The target is a HEAT repeat domain-containing protein from Enterococcus mundtii: MNGFNLLLELVNDNAEVAEYALDSLRSFDREPYKTMIISNVATIKKAESLLKNASLSVKHILEAFLQQNK

Our starting binder is a nanobody, numbered sequentially along its chain: QVQLVESGGGLVQAGGSLRLSCAASGYTSGIKIMGWFRQAPGKEREGVAAMFISNDRPLYADSVKGRFTISRDKGKNTVYLQMDSLKPEDTATYYCAAVTYSRSYGFEFHWGQGTQVTVSS

Predicted complex (target, then binder):
């Protein structure tokens, strides 16, 4: 168990915590983390959901996260 | 400023059980995770178990699944680690940890002083 696993679970918290956790997850952009993120449907769906009403600054973060984890 | 106080460590024979407790005090608003890490001599500190405060979901290291159980009293800032079927490999200093979130500082780790668990064969 490590910081990556904790961040993945924190995505399921409120919007502000989830946005910070998703931003933090962008630093995990290589294997095995990339496969783990891409296969975590709840995390991807949460990022897509938050994107709908995001402020401009948060929108950039969420778009980068989603592009990185296609 | 979060203070974490562990208790319940000790010496136990292999196959035995111990229960660790950790009480959080001070500025406990913003705690998102409470859990346990351990460090044996000559090894890196490793995560053992975590409890996510918003939904009481536990997370375990593979090496302890089925043997250790994290729990907490609802509405309190106290978590417990029930350690069963202990092995000599579980010998370590066990640290209570809390992760807080704030807008100003993001996620921060807070650590207790540690409690020794020694499992003899």
């Amino acid at each position: 168990m490590n910081g990556f696993n904790l961040l993945l679970e924190l995505v399921n918290d409120n919007a502000e915590v989830a946005e910070y956790a998703l931003d933090s997850l962008r630093s995990f952009d290589r294997e095995p983390y990339k496969t783990m993120i891409i296969s975590n449907v709840a995390t991807i769906k949460k990022a897509e959901s938050l994107l709908k009403n995001a402020s401009l600054s948060v929108k950039h973060i969420l778009e980068a996260f989603l592009q990185q984890n296609k | 400023q979060v203070q974490l106080v562990e208790s319940g460590g000790g010496l136990v024979q292999a196959g035995g059980s111990l229960r660790l407790s950790c009480a959080a005090s001070g500025y406990t608003s913003g705690i998102k995770i409470m859990g346990w890490f351990r460090q044996a001599p000559g090894k890196e500190r490793e995560g053992v178990a975590a409890m996510f405060i918003s939904n009481d979901r536990p997370l375990y290291a593979d090496s302890v699944k089925g043997r250790f159980t994290i729990s907490r009293d609802k509405g309190k800032n106290t978590v417990y680690l029930q350690m069963d079927s202990l092995k000599p490999e579980d010998t370590a200093t066990y640290y209570c940890a809390a992760v807080t979130y704030s807008r100003s500082y993001g996620f921060e780790f807070h650590w207790g002083q540690g409690t020794q668990v020694t499992v003899s064969s």

Every structure and effect on binding here is a computed prediction, presumably a reasonable guess, but never a measurement.

We begin with A50M+F52V+S54N, and once these substitutions are introduced, the predicted interaction strengthens. All three sit in the binder's CDR2 loop. Ala50 touches the target's Met1, whereas the longer Met50 reaches Leu6. Phe52 lies against the target's Leu6, Glu9 and Leu10, and the smaller Val52 keeps only Glu9. Ser54 grazes target Asp13, while Asn54 hydrogen-bonds to it. The binder's Leu59 also shifts from target Asn5 to Glu9. We cannot divide the credit, and all three go forward as our baseline.

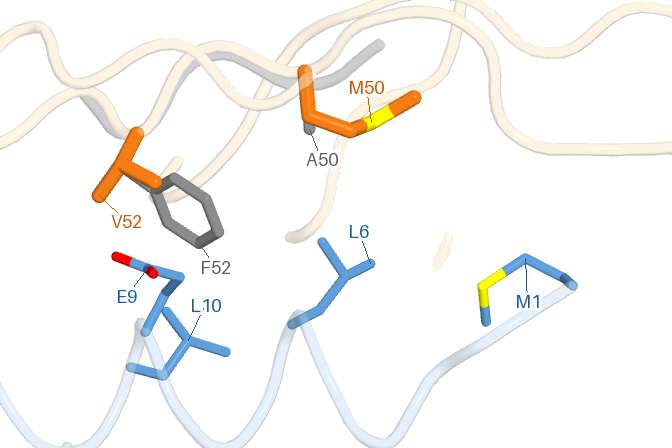
F52V and A50M beside target Met1, Leu6, Glu9 and Leu10, with old side chains gray, new ones orange and target residues blue. Here and below, any dashes link polar atoms that lie close in one sampled model; the description keeps to bonds found in a majority of the models.

In round two, the M50L+R57K variant is set against that baseline, and its predicted binding is superior. Leu50 touches both Met1 and Leu6 of the target, so its branched side chain may fit this hydrophobic patch better. Lys57, also in CDR2, keeps arginine's salt bridge to target Glu9 and rests against that residue too. Either could be responsible, and both join the baseline.

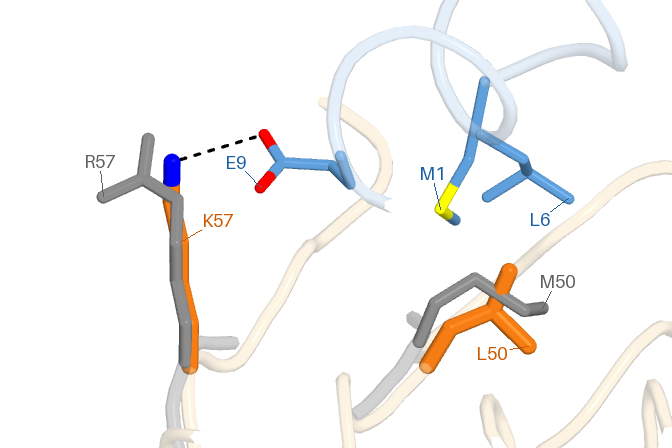
M50L and R57K with target Met1, Leu6 and Glu9.

If we next made K32I+Y101F, binding would probably be severely compromised. In CDR1, Ile32 keeps lysine's contact with target Leu10 but loses the salt bridge to Asp13. In CDR3, Phe101 still lies against the target's Glu16, Val17 and Tyr20, without tyrosine's hydrogen bond to Glu16. The binder's Arg103 gains packing against that glutamate, while its Val52 leaves target Glu9. The lost polar bonds are the likely cost, and we keep the baseline.

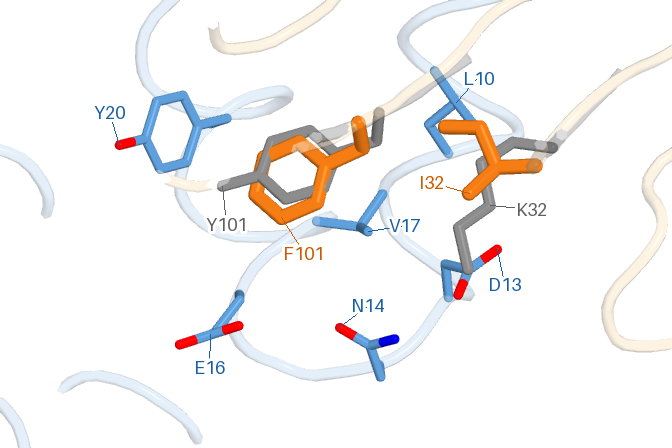
Y101F and K32I with target Leu10, Asp13, Glu16, Val17 and Tyr20.

Once I33W+N54Y+R103Q is introduced in round four, the modelled interaction weakens sharply. In the baseline, Ile33 of CDR1 sits against target Leu6 and Leu10, Asn54 bonds to target Asp13, and Arg103 of CDR3 pairs with target Glu16. The variant cannot be placed reliably, so crowding by the two large rings and the loss of a charge are only plausible explanations. We discard it.

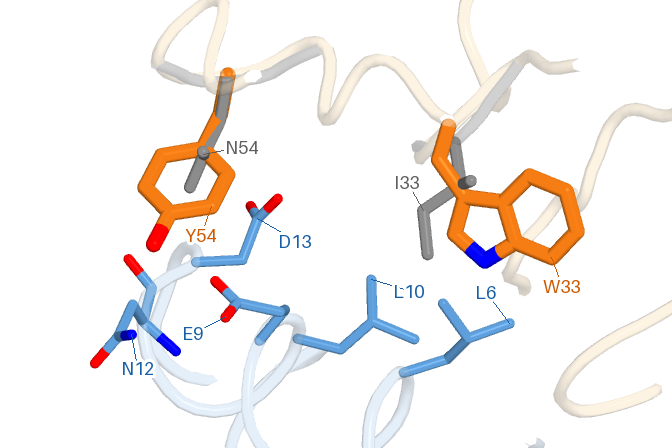
I33W and N54Y laid onto the earlier design's pose, near target Leu6, Glu9, Leu10 and Asp13.

Set against the baseline, the K32L+L50I variant is predicted to bind far less well, and we leave it behind. Its position on the target is uncertain. Leucine cannot reproduce the salt bridge from Lys32 to target Asp13, and isoleucine, branching nearer the backbone than Leu50, may fit the target's Met1 and Leu6 differently.

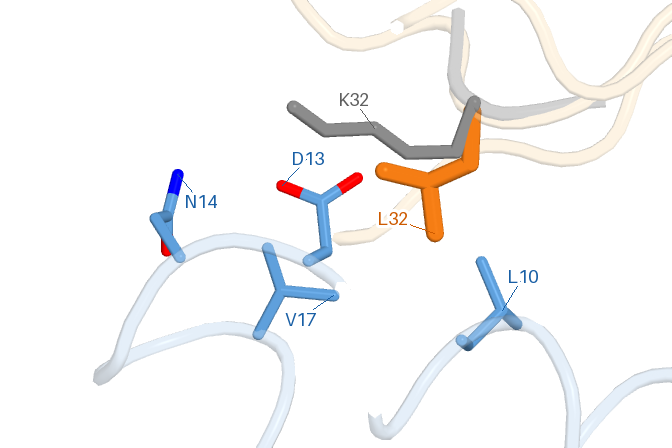
K32L laid onto the earlier design's pose, near target Leu10, Asp13, Asn14 and Val17.

If K32N+L59E were made, as in round six, binding would probably suffer greatly. No dependable complex emerges, so we reason from the baseline, which stands. Asparagine is polar but lacks the charge that Lys32 offers target Asp13. Leu59, in CDR2, touches the target's Met1 and Glu9, and a glutamate there could bring like charges together.

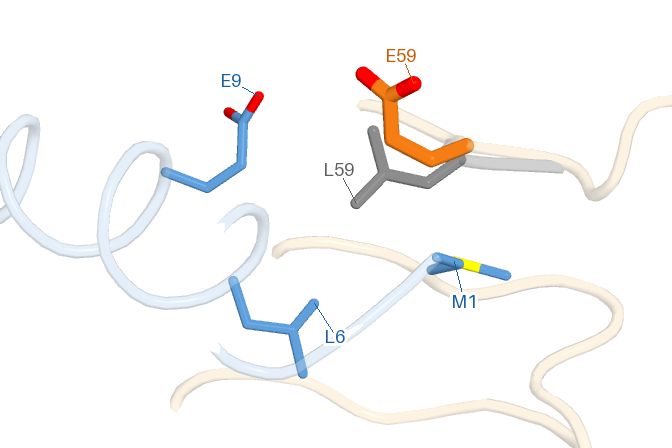
L59E superimposed on the earlier design's pose, with target Met1, Leu6 and Glu9.

Once N54G+F107P goes in, the predicted interaction becomes much weaker, with no well-defined arrangement, and we drop the pair. Phe107, in CDR3, normally spreads across the target's Leu7, Leu10, Val17, Tyr20 and Ala21. Proline probably cannot cover that hydrophobic surface and may bend the loop. Glycine, meanwhile, removes the side chain through which Asn54 bonds to target Asp13.

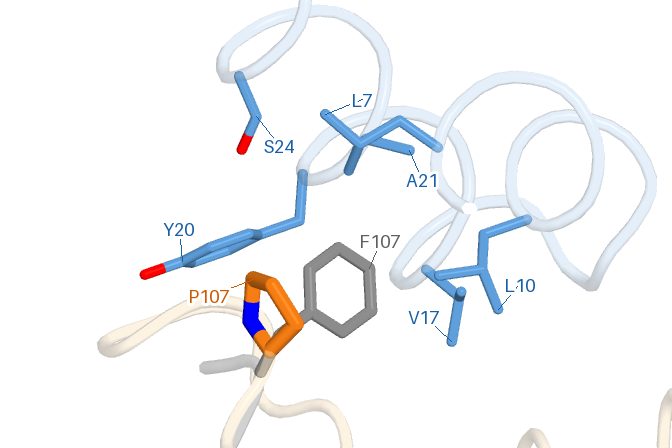
F107P laid onto the earlier design's pose, among target Leu7, Leu10, Val17, Tyr20 and Ala21.

Round eight compares K32Y+N54D with the baseline, and its computed binding is far inferior. Both binder positions face target Asp13, Lys32 through a salt bridge and Asn54 through a hydrogen bond. Removing a positive charge and adding a negative one could turn attraction into repulsion, though we have no trustworthy structure to confirm it. Neither substitution stays.

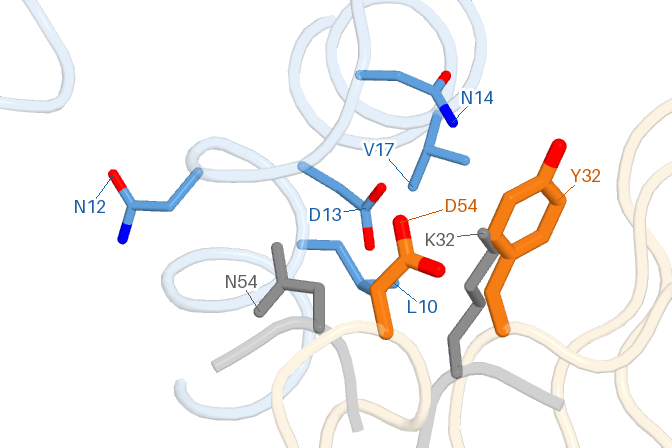
K32Y and N54D with target Leu10, Asn12, Asp13, Asn14 and Val17.

Were we to make K57R+Y101I, binding would probably be badly impaired, so the baseline holds. The variant's contacts are unresolved. Arg57 already pairs with target Glu9 in the starting design, which points suspicion toward Ile101. It lacks both the ring that Tyr101 lays against the target's Glu16, Val17 and Tyr20 and the hydroxyl for bonding to Glu16.

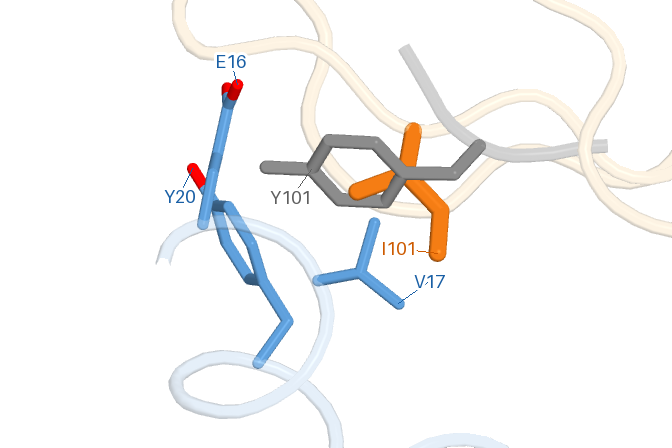
Y101I with target Glu16, Val17 and Tyr20.

With N54S+F107P introduced in round ten, the expected interaction weakens greatly, and the binder finds no convincing placement. Serine is the starting residue at position 54, beside target Asp13, so it is compatible with a modelled complex. Taking Phe107 off the target's hydrophobic surface seems the likelier cause. We keep neither substitution.

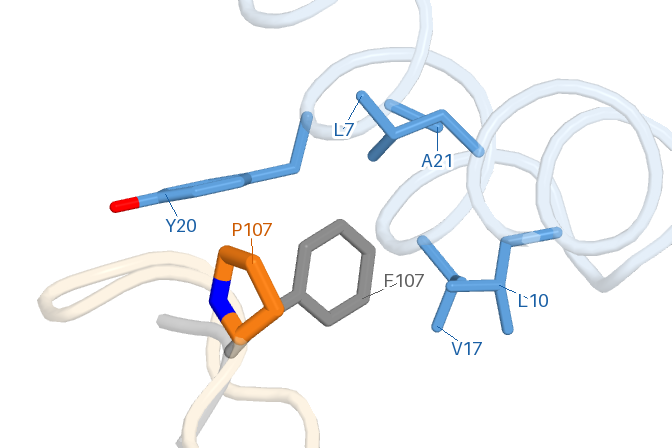
F107P superimposed on the earlier design's pose, with target Leu7, Leu10, Val17, Tyr20 and Ala21.

The K32D+I33V variant is weighed against the baseline, and its predicted binding is much poorer. Asp32 would put a negative charge where lysine pairs with target Asp13, and Val33 would offer the target's Leu6 and Leu10 a smaller surface than isoleucine does. These are inferences, since the new geometry is uncertain, and the variant is set aside.

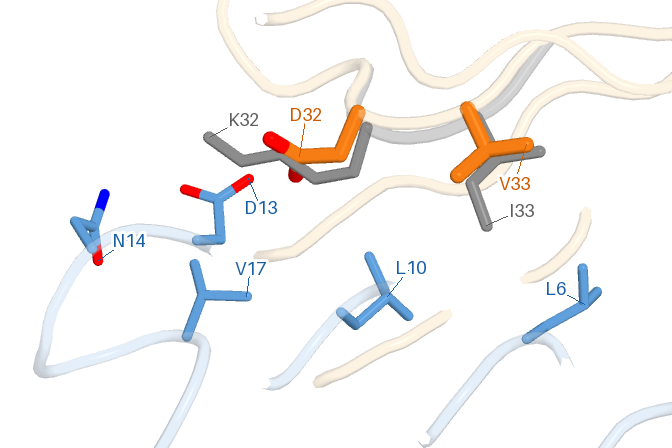
K32D and I33V laid onto the earlier design's pose, near target Leu6, Leu10 and Asp13.

If L59Y+R103N were made, binding would probably be heavily compromised. Here the binder sits differently on the target. Where Leu59 touches target Met1 and Glu9, Tyr59 meets Glu9 and Leu10 and hydrogen-bonds to Asp13. Asn103 has no lasting partner, so the salt bridge from Arg103 to target Glu16 is gone. A new hydrogen bond need not mean a better interface, and we stay with the baseline.

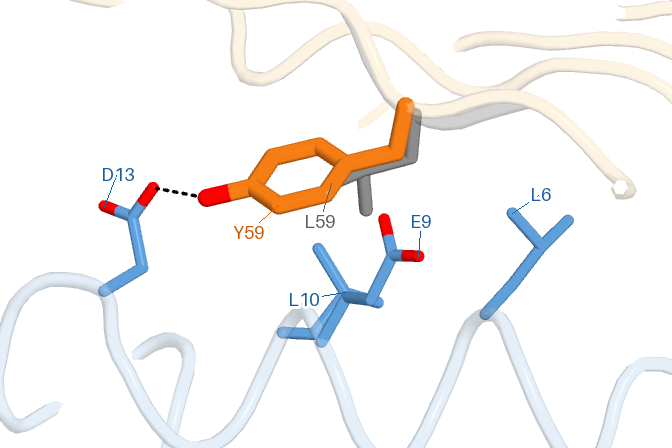
L59Y with the old binder laid onto the new pose, near target Leu6, Glu9, Leu10 and Asp13.

Once round thirteen brings in N54G+L59P+F109L, the modelled interaction weakens drastically, leaving no contacts we can trust. Glycine gives up the hydrogen bond from Asn54 to target Asp13, and proline may distort the backbone where Leu59 meets target Met1 and Glu9. Phe109, in CDR3, only brushes target Leu6, so its contacts explain little. None of these goes forward.

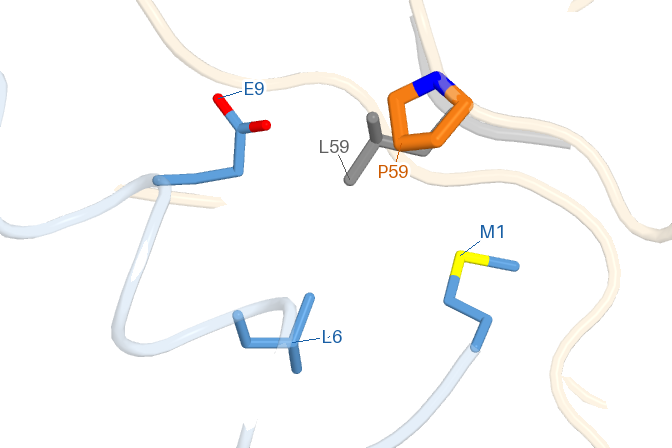
L59P laid onto the earlier design's pose, near target Met1, Leu6 and Glu9.

Next to the baseline, the K57R+F107P variant is predicted to be a far weaker binder, and we pass over it. Its orientation is unclear, although arginine could still pair with target Glu9. Pro107 has now fared badly with three different companions, which suggests that the binder needs the broad hydrophobic contact of Phe107, the loop shape it permits, or both.

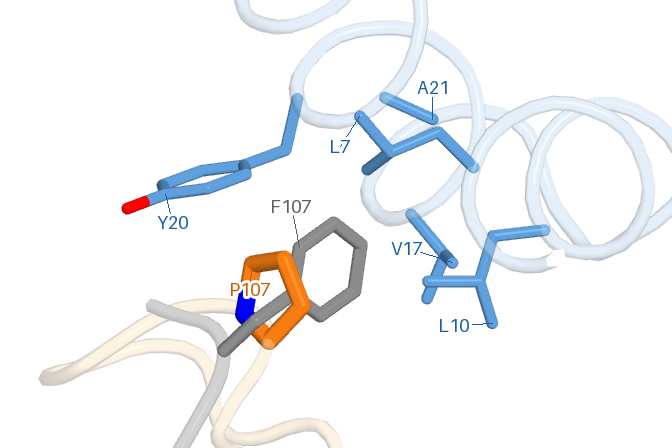
F107P with target Leu7, Leu10, Val17, Tyr20 and Ala21.

If we made K57E+G106A, binding would probably fall steeply. Glu57 would face target Glu9, replacing lysine's salt bridge with likely repulsion. Gly106, in CDR3, just skims target Tyr20, and alanine might crowd that spot or restrict the loop. No reliable structure helps us separate these possibilities, and the baseline is unchanged.

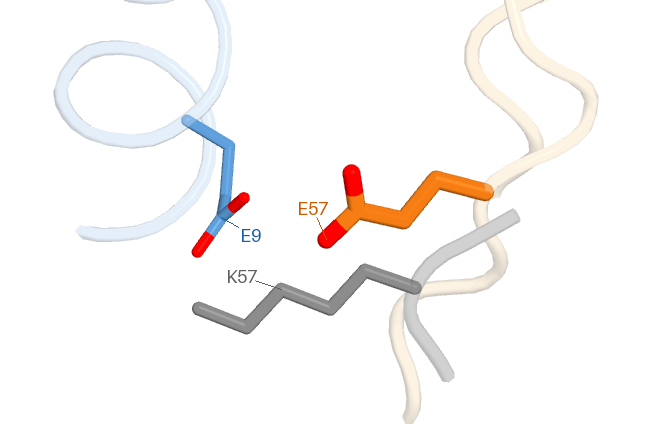
K57E with target Glu9.

Once K32R+N54S is introduced in round sixteen, the predicted interaction strengthens. Arg32 preserves the salt bridge to target Asp13 and the contact with Leu10, and it also reaches Val17. Ser54 still touches target Asp13 without asparagine's hydrogen bond, and the binder's Leu59 lets go of target Met1. Keeping the charge while extending the reach may explain the gain, though arginine is not tested alone. Both substitutions enter the baseline.

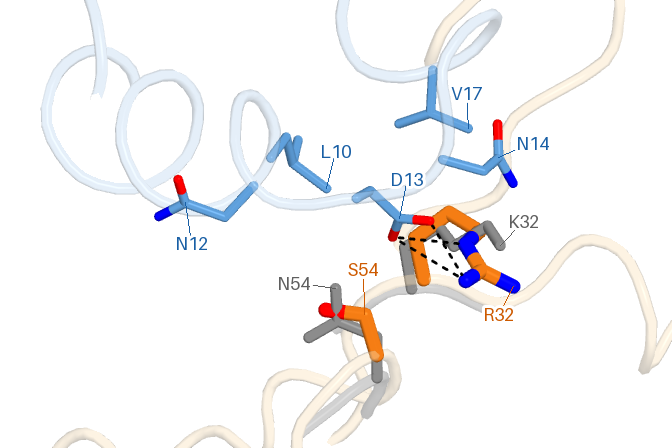
K32R and N54S with target Leu10, Asn12, Asp13, Asn14 and Val17.

The R32A+R103H variant is set against this new baseline, and its computed binding is far inferior, with no settled placement. Alanine is presumably too short to reach the target's Leu10 and Val17, and it cannot pair with Asp13. Histidine, mostly neutral, is a poor stand-in for Arg103 opposite target Glu16. We retain both arginines.

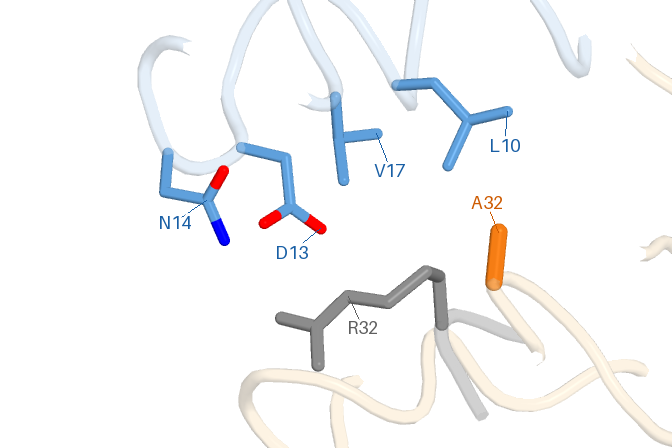
R32A with target Leu10, Asp13, Asn14 and Val17.

If S54A+Y105R+F107Y were made, binding would probably be greatly reduced. Ala54 still touches target Asp13, and position 105 in CDR3 has no stable partner before or after. Tyr107 keeps phenylalanine's contacts and adds hydrogen bonds to the backbone of target Val17 and Ala21, while the binder's Leu59 regains target Met1. The contacts do not explain the loss, though burying a hydroxyl may be costly. We keep the baseline.

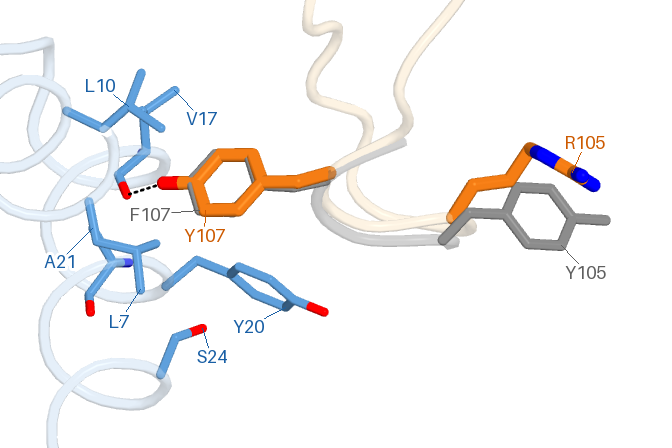
F107Y and Y105R with target Leu7, Leu10, Val17, Tyr20 and Ala21.

Once L50Y+F107V is introduced, the expected interaction weakens severely. Tyr50 holds on to target Met1 but loses Leu6. Val107 keeps target Leu10 and Tyr20 but gives up Leu7, Val17 and Ala21. Elsewhere, the binder's Phe109 settles against target Leu6, and its Ser54 leaves target Asp13. Thinner hydrophobic coverage is a plausible cause, and we drop the pair.

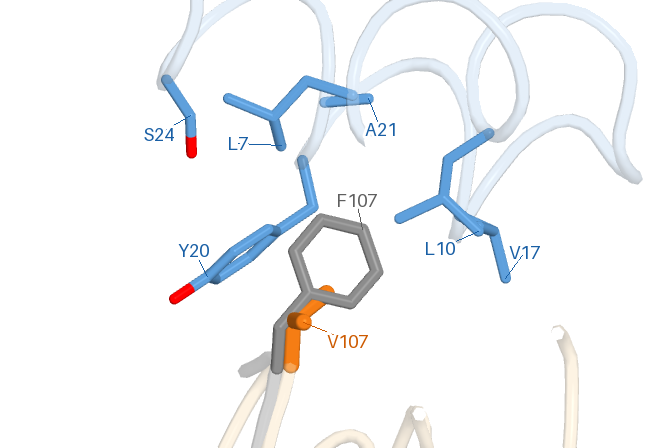
F107V with target Leu7, Leu10, Val17, Tyr20 and Ala21.

The best design overall is therefore the one from round sixteen, which differs from the start by K32R+A50L+F52V+R57K. Its interface is modelled with confidence, and it is predicted to bind far better than the starting nanobody.

Here is its sequence: QVQLVESGGGLVQAGGSLRLSCAASGYTSGIRIMGWFRQAPGKEREGVALMVISNDKPLYADSVKGRFTISRDKGKNTVYLQMDSLKPEDTATYYCAAVTYSRSYGFEFHWGQGTQVTVSS

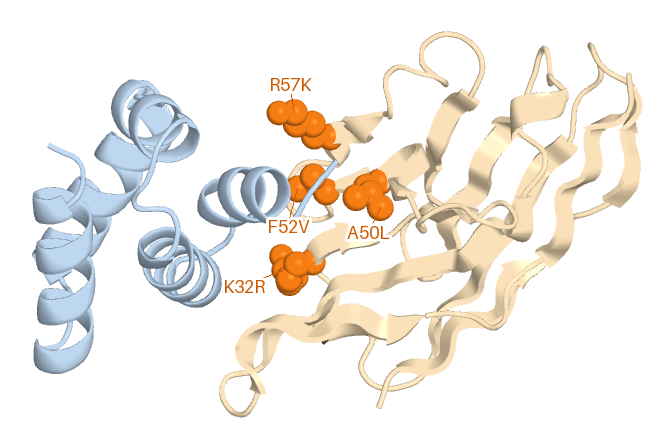
The whole final complex, with the target pale blue, the binder pale orange and side chains that differ from the start as orange spheres.

So what does this target want? The predictions favor hydrophobic coverage of its helices together with positive partners for its acidic residues. On the binder, that means Arg32 opposite target Asp13, Lys57 opposite target Glu9 and Arg103 opposite target Glu16. Phe107 covers the target's Leu7, Leu10, Val17, Tyr20 and Ala21, while Tyr101 supplies a neighboring ring and a hydrogen bond to target Glu16. Aliphatic side chains at binder positions 33, 50, 52 and 59 line the target's Met1, Leu6, Glu9 and Leu10, and either serine or asparagine seems acceptable at binder position 54.

The predictions disfavor removing or reversing those positive charges, placing acidic residues near the target's own, putting proline in the interface, replacing Phe107 or Tyr101, and introducing large rings at binder positions 33, 50, 54 or 59. Because every round changes several residues together, each of these preferences remains an inference.